# Reading the HupH surface, one side chain at a time

How does a small helical protein hold a surface where exposed leucines lie among polar strands and charged helices? It has to cover nonpolar groups without stranding polar ones away from water. That is the problem posed by our target, the C-terminal domain-containing HupH hydrogenase expression protein from Pseudomonadota.

Here is the target: MNGNAAPLLHEIAALLDSLARTGEGGSVQLNGLPLLPGDYEALQEALGEGELSAELQALGLTQIRETALHGVWWVTHRNSAHEVMTESIEVTRCPALLQTPAEDVSEAAQRLRERLQAN

And here is our starting minibinder, 84 residues long: AEAYKRMLLKQMRTIFQIIIGEVKVESGEYDEVMEKHLSLFADEIEGVEDLGVIREIYDKHFSEGFTALRNAERRLMREAARAQ

Predicted structure:
Amino acid sequence: MNGNAAPLLHEIAALLDSLARTGEGGSVQLNGLPLLPGDYEALQEALGEGELSAELQALGLTQIRETALHGVWWVTHRNSAHEVMTESIEVTRCPALLQTPAEDVSEAAQRLRERLQAN
Amino acid sequence: AEAYKRMLLKQMRTIFQIIIGEVKVESGEYDEVMEKHLSLFADEIEGVEDLGVIREIYDKHFSEGFTALRNAERRLMREAARAQ
């Protein structure tokens, strides 16, 4: 375990403990930490890969993948030049980025009803 | 502690401004979302001295602010597509 990977894994473990006990996890922003390429590799190896992934086309490309530790998600945002702008570890049962805002659901329901009435 | 707070505020603003520069649909709403989350972060760290606690608060508000920016862009792009 190199450099700063071990402290981050301990922080993630504490967030997982909290998620399991209270339903509340948290976020760890990687782009604000002094991480070396070896630290990223160690984190990726320790967290592993799970079965779920998603991509969001908003503000560039956001890639979300569940790690082998259920409830621990790796989130990477890339700009139009494909450069990583932000990376975070989200500890949650479902990342907020994947949740459709309630406002958008209400609007969609109204739009569908309007479409059905136009005929 | 105060120097660290200023650094994180500047970092959040800088990163959000870069992200906003990538949007396809321009709107004053992006700046409003950014300033809201910067203000919430600034308020919550007032009086806090523990550097680890300050970083935890930063991580929370950065995540919430990024999500709000993404949701605003998604809605604005949908609205722009309907106008065409």

Every structure and outcome here is a computed prediction, untested by experiment. Each variant is built on the best design so far, the incumbent, and every replacement is in the binder.

## 1. R82->K

We begin near the end of helix 3, where R82 forms a salt bridge with target E107 and lies against the like-charged target R111. When R82->K is introduced into the incumbent, predicted binding is essentially unchanged. Lysine leaves R111 but keeps the bridge, so the two side chains appear interchangeable. We keep arginine.

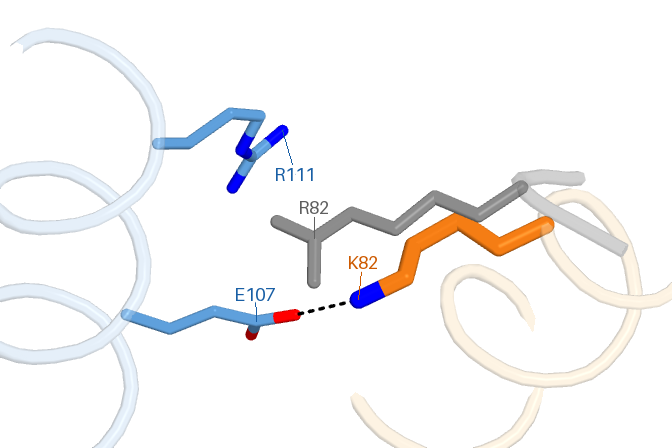
R82->K beside target E107 and R111, with the old side chain gray, the new one orange and target residues blue. The close-ups each come from a single predicted structure, whose polar contacts are dashed; only those that persist from model to model count as bonds in the text.

## 2. D59->T

Binder D59 rests on the target strand at S27, V28 and Q29, close to another acid, target E11. The likely effect of D59->T is that binding gets weaker. The variant cannot be placed reliably on the target, so we have no new contacts to interpret.

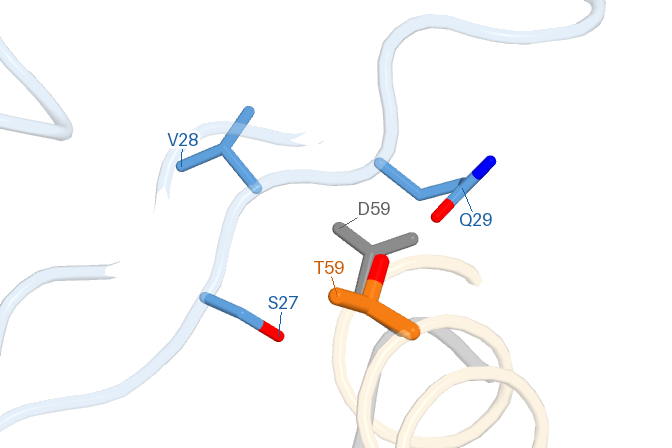
D59->T with target S27, V28 and Q29.

## 3. R74->N

Binder R74, in helix 3, only grazes target P101. Of the two, the incumbent and the R74->N variant, the better predicted binder is the incumbent, by a wide margin. No dependable bound arrangement emerges. So faint a contact hardly explains the loss, though asparagine's poor fit in helices may contribute.

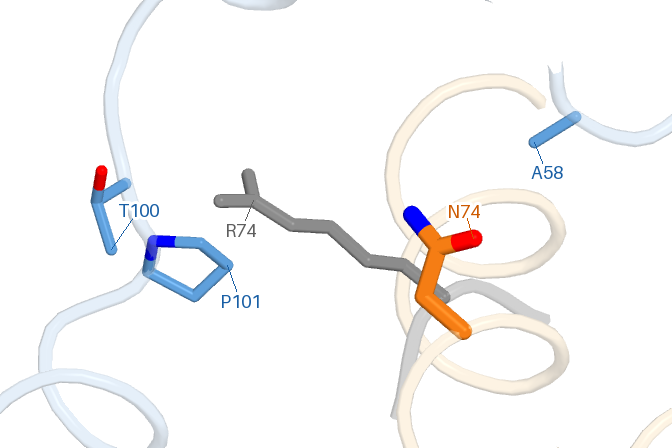
R74->N with target A58, T100 and P101.

## 4. R55->Q

Earlier in the same helix, R55 makes a salt bridge with target E11. It seems from the prediction that the R55->Q variant binds less strongly than the incumbent. Its position on the target is uncertain. Perhaps the starting design leans on that charge pair, which neutral glutamine cannot supply.

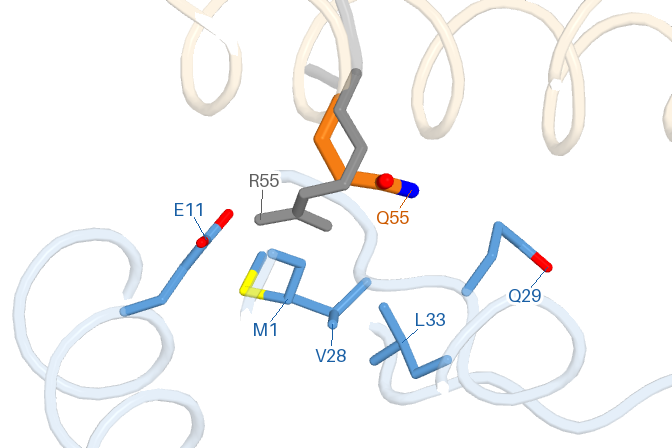
R55->Q with target E11, V28, Q29 and L33.

## 5. R55->Y

Now an aromatic ring replaces that same partner of target E11. R55->Y is predicted to be strongly unfavorable for binding. Again we lack a trustworthy complex, so we can only suspect that a rigid, bulky ring adds to the cost of the lost charge. The start remains our incumbent.

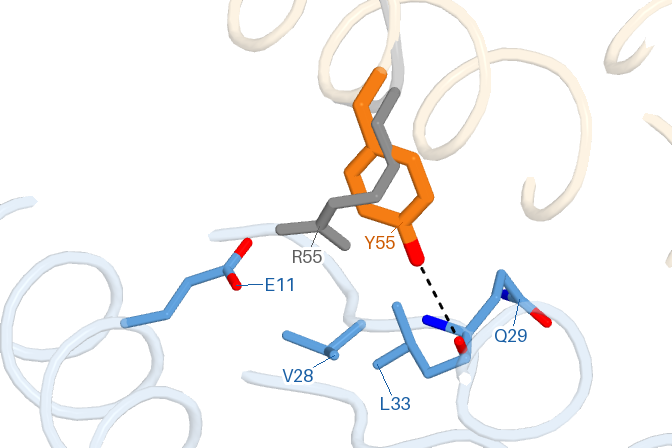
R55->Y with target E11, V28, Q29 and L33.

## 6. R70->I

Binder R70, midway along helix 3, lies against target L56, A58 and L97. R70->I versus the incumbent: far stronger predicted binding, and we carry it forward.

Isoleucine keeps those neighbors and adds target L59. Elsewhere, binder E22 also reaches L59, and binder D59 gains a hydrogen bond to the backbone of target Q29. Notice that the patch around position 70 is nonpolar. A compact hydrocarbon plausibly covers it without the cost of drawing a charge out of water.

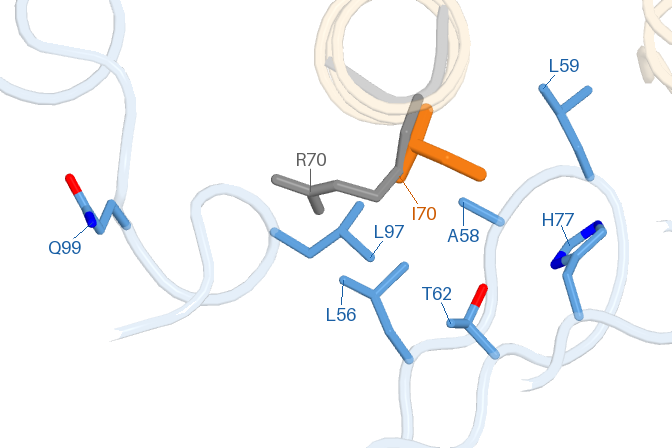
R70->I among target L56, A58, L59 and L97.

## 7. T67->L + R78->E

Binder T67 touches target A96 and L97, while binder R78 bridges to target D104 and E107. When T67->L + R78->E is introduced into the incumbent, predicted binding is weakened.

Leucine keeps threonine's partners. Glutamate pairs with target R111 but faces the like charge of E107, and binder S63 loses its hydrogen bond to target E90. Charge reversal beside an acidic patch is a reasonable suspect, but we cannot separate the replacements.

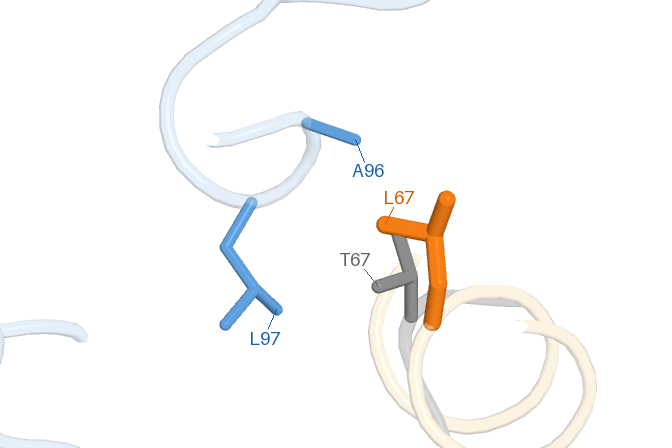
T67->L with target A96 and L97.

## 8. D59->T

We return to binder D59, which now contacts target V28 and Q29 and hydrogen-bonds to the Q29 backbone, still near target E11. The likely effect of D59->T here is that binding gets much weaker.

Threonine touches target S27 and Q29 without the backbone bond, and binder S63 switches its hydrogen bond from target E90 to S27. Binder F66 adds contact with target T86. Since threonine loses in both backgrounds, aspartate's fit along this strand probably outweighs any repulsion from E11.

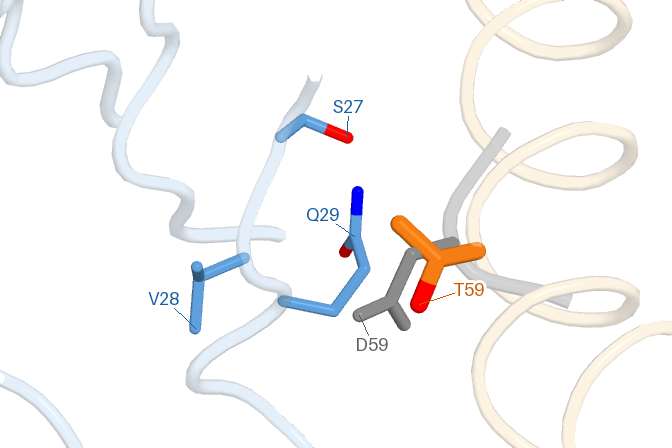
D59->T beside target S27, V28 and Q29.

## 9. R82->M

Binder R82 still pairs with target E107 and leans against target R111. Between the incumbent and the R82->M variant, neither is predicted to be the better binder. Methionine keeps the R111 contact without the salt bridge, and binder R78 loses its bridge to target D104. The charge at 82 seems dispensable, perhaps because attraction and repulsion roughly cancel.

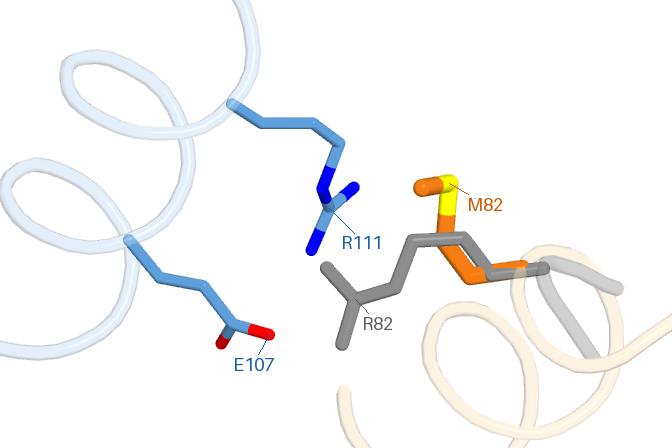
R82->M with target E107 and R111.

## 10. F62->Y

Binder F62 sets its ring against target Q29 and T86. The F62->Y variant seems, as modelled, to bind about as strongly as the incumbent. Tyrosine retains those contacts and hydrogen-bonds to T86 and the backbone of target M85, while binder F66 also reaches T86. The new bonds may only repay the cost of taking a hydroxyl out of water. Phenylalanine stays.

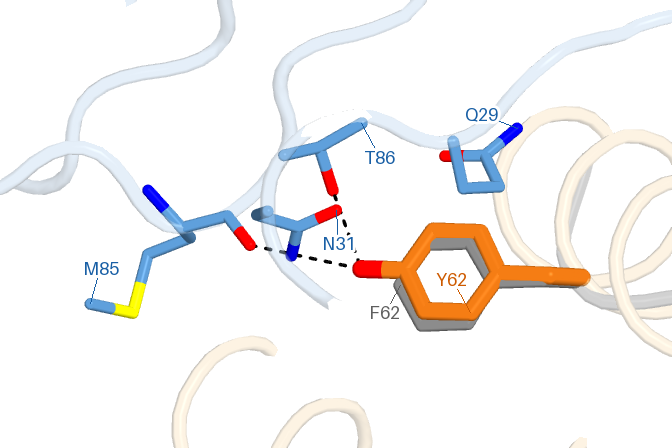
F62->Y with target Q29, M85 and T86.

## 11. R74->M

In this incumbent, binder R74 rests against target L56. R74->M is predicted to be neutral for binding. Methionine meets the same leucine, suggesting that this contact does not need arginine's charge. The incumbent stands.

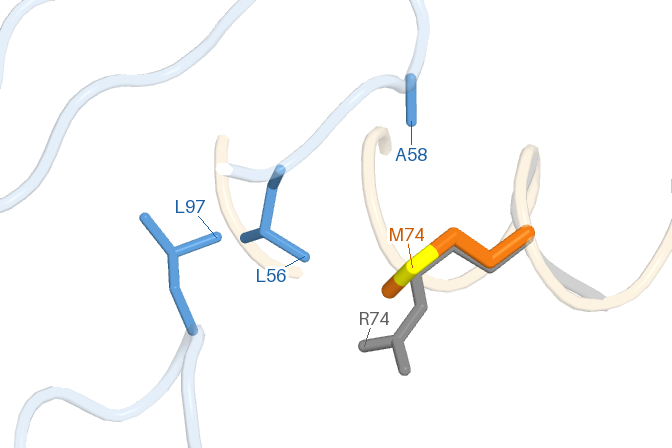
R74->M with target L56, A58 and L97.

## 12. E56->R + S63->Q

On helix 3, E56 sits near the like-charged target E11, and S63 hydrogen-bonds to target E90. E56->R + S63->Q versus the incumbent: equivalent in predicted binding.

Arginine only skims E11, glutamine contacts target S27 and E90 without the hydrogen bond, and binder I19 picks up target H77. Relief of repulsion might offset the lost bond, or both changes might matter little. We leave the pair behind.

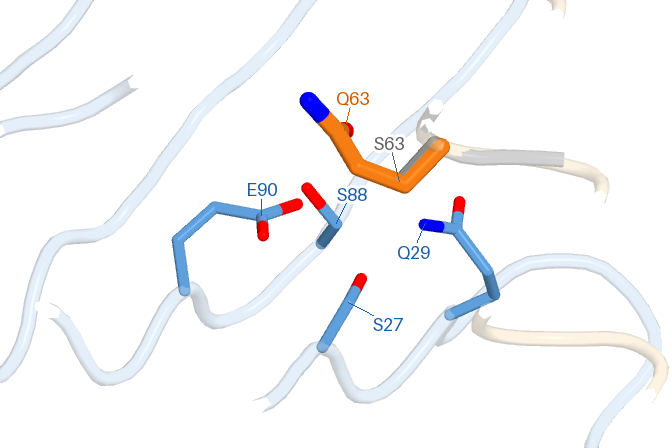
S63->Q with target S27, Q29, S88 and E90.

## 13. E22->M

Over on helix 1, E22 touches target L59 and N79 and hydrogen-bonds to the side chain and backbone of target S80. When E22->M enters the incumbent, modelled binding is weakened. Methionine preserves the L59 and N79 contacts, and binder I19 gains target H77, but the bonds to S80 vanish. That loop apparently prefers a good hydrogen-bond acceptor.

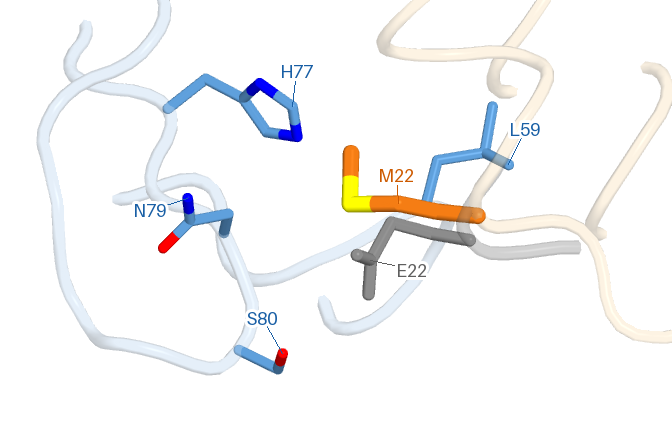
E22->M with target L59, H77, N79 and S80.

## 14. E73->D

Binder E73, on helix 3, lies against the target loop at A58 and L59. The likely effect of E73->D is that binding gets stronger, and this variant becomes the incumbent. Aspartate keeps those contacts and adds a hydrogen bond to the L59 backbone. The charge is the same, so the shorter reach presumably puts the carboxylate where the backbone can use it.

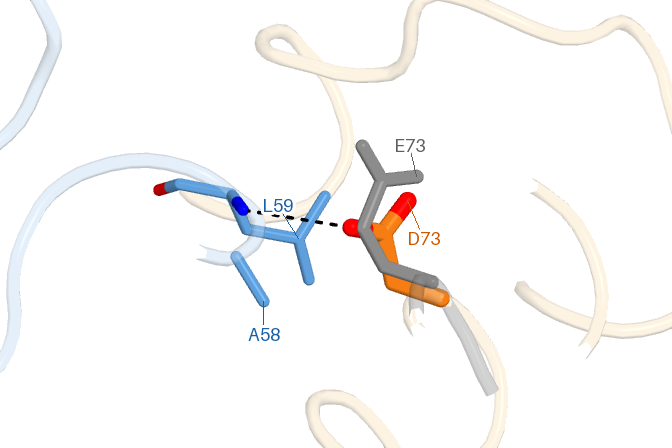
E73->D with target A58 and L59.

## 15. V23->A + E56->R

Binder V23, in the loop after helix 1, touches target L59, while binder E56 currently has no persistent partner. Of the incumbent and the V23->A + E56->R variant, the better predicted binder is the variant. Both replacements go forward.

Alanine scarcely reaches L59, and Y30 of binder helix 2 now contacts that leucine. Arginine just brushes target E11. The smaller residue may make room for Y30, and arginine may suit the acidic neighborhood, but neither is tested alone.

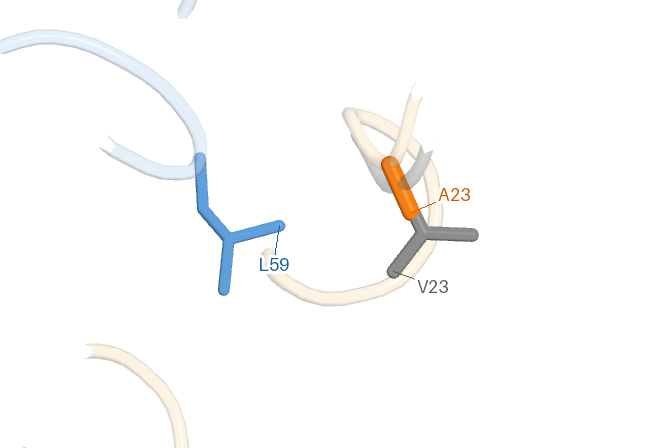
V23->A with target L59.

## 16. R55->H + R74->V

Binder R55 bridges to target E11 and touches target L33, and binder R74 contacts target L56. The R55->H + R74->V variant appears in the prediction to bind about as strongly as the incumbent, which we retain.

Histidine has only a glancing contact with L33, as valine does with target A58. The contacts don't explain this tolerance, given the earlier losses at both positions. The particular side chains may matter, or the improved interface may depend less on these arginines.

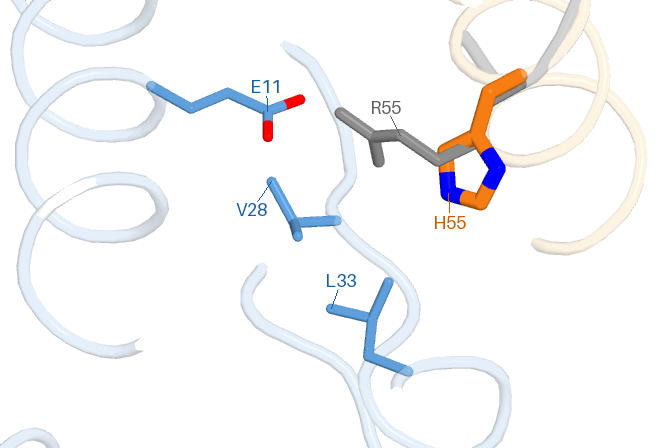
R55->H with target E11, V28 and L33.

## 17. E22->H + I70->Y

Binder E22 hydrogen-bonds to target S80 beside L59 and N79, while binder I70 covers target L56, A58, L59 and L97. E22->H + I70->Y is computed to be highly unfavorable for binding.

Histidine loses S80, and tyrosine loses L59. Binder Y30 also parts from L59, and binder T67 from L97. Missing hydrogen bonds would fit the methionine result at 22, and tyrosine may be too large for the patch, but we cannot apportion the loss.

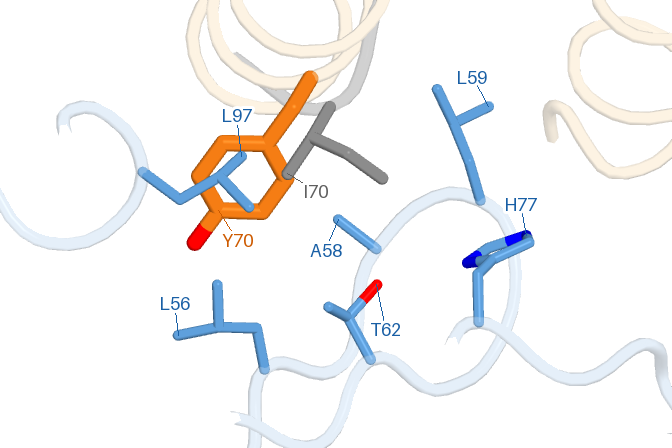
I70->Y among target L56, A58, L59 and L97.

## 18. I19->L

Binder I19, on helix 1, contacts target L59 and H77. I19->L versus the incumbent: equivalent, by prediction. Leucine keeps H77, although both it and binder Y30 lose L59. Those contacts therefore seem negotiable, which cautions us against crediting Y30 for the earlier gain. Isoleucine stays.

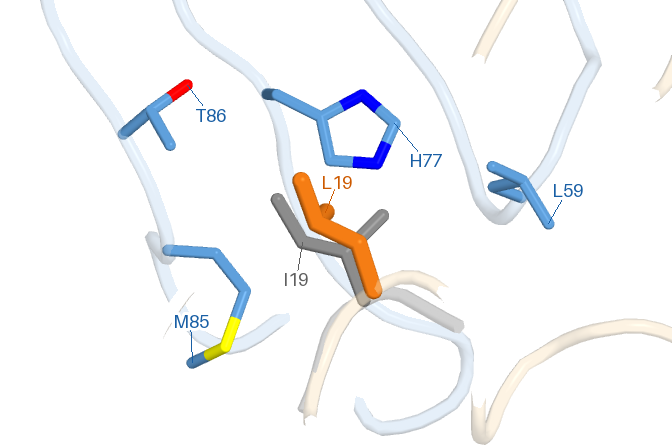
I19->L with target L59, H77, M85 and T86.

## What this target asks of a binder

The best design carries V23->A + E56->R + I70 in place of R70 + E73->D. It is predicted to bind far better than the start, and its interface is modelled with confidence.

Here is its sequence: AEAYKRMLLKQMRTIFQIIIGEAKVESGEYDEVMEKHLSLFADEIEGVEDLGVIRRIYDKHFSEGFTALINADRRLMREAARAQ

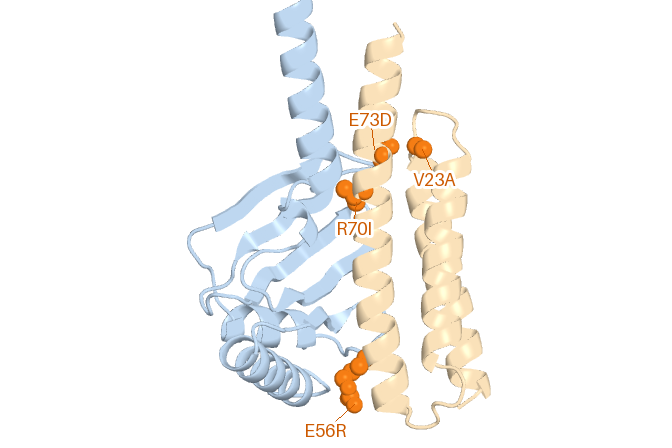
The whole final complex, with the target pale blue, the binder pale orange and side chains that differ from the start as orange spheres.

Above all, the predictions favor a compact hydrophobic side chain at binder position 70, facing target L56, A58, L59 and L97. Binder F62, F66 and T67 extend that contact face along helix 3. Around it, they favor carboxylates that reach the target's backbone: binder E22 to target S80, binder D59 to target Q29, and the short binder D73 to target L59. Alanine at 23 and arginine at 56 are favored as a pair.

The predictions are more permissive at binder positions 19 and 82, and accept either phenylalanine or tyrosine at 62. Arginine is a safe choice at 55 and 74, where replacements hurt the starting design but different ones are tolerated later.

They argue against threonine at 59 and methionine at 22, and, in the starting background, against glutamine or tyrosine at 55 and asparagine at 74. More tentatively, because the evidence comes from paired replacements, they discourage a bulky ring at 70 and an acid at 78, where arginine complements target D104 and E107.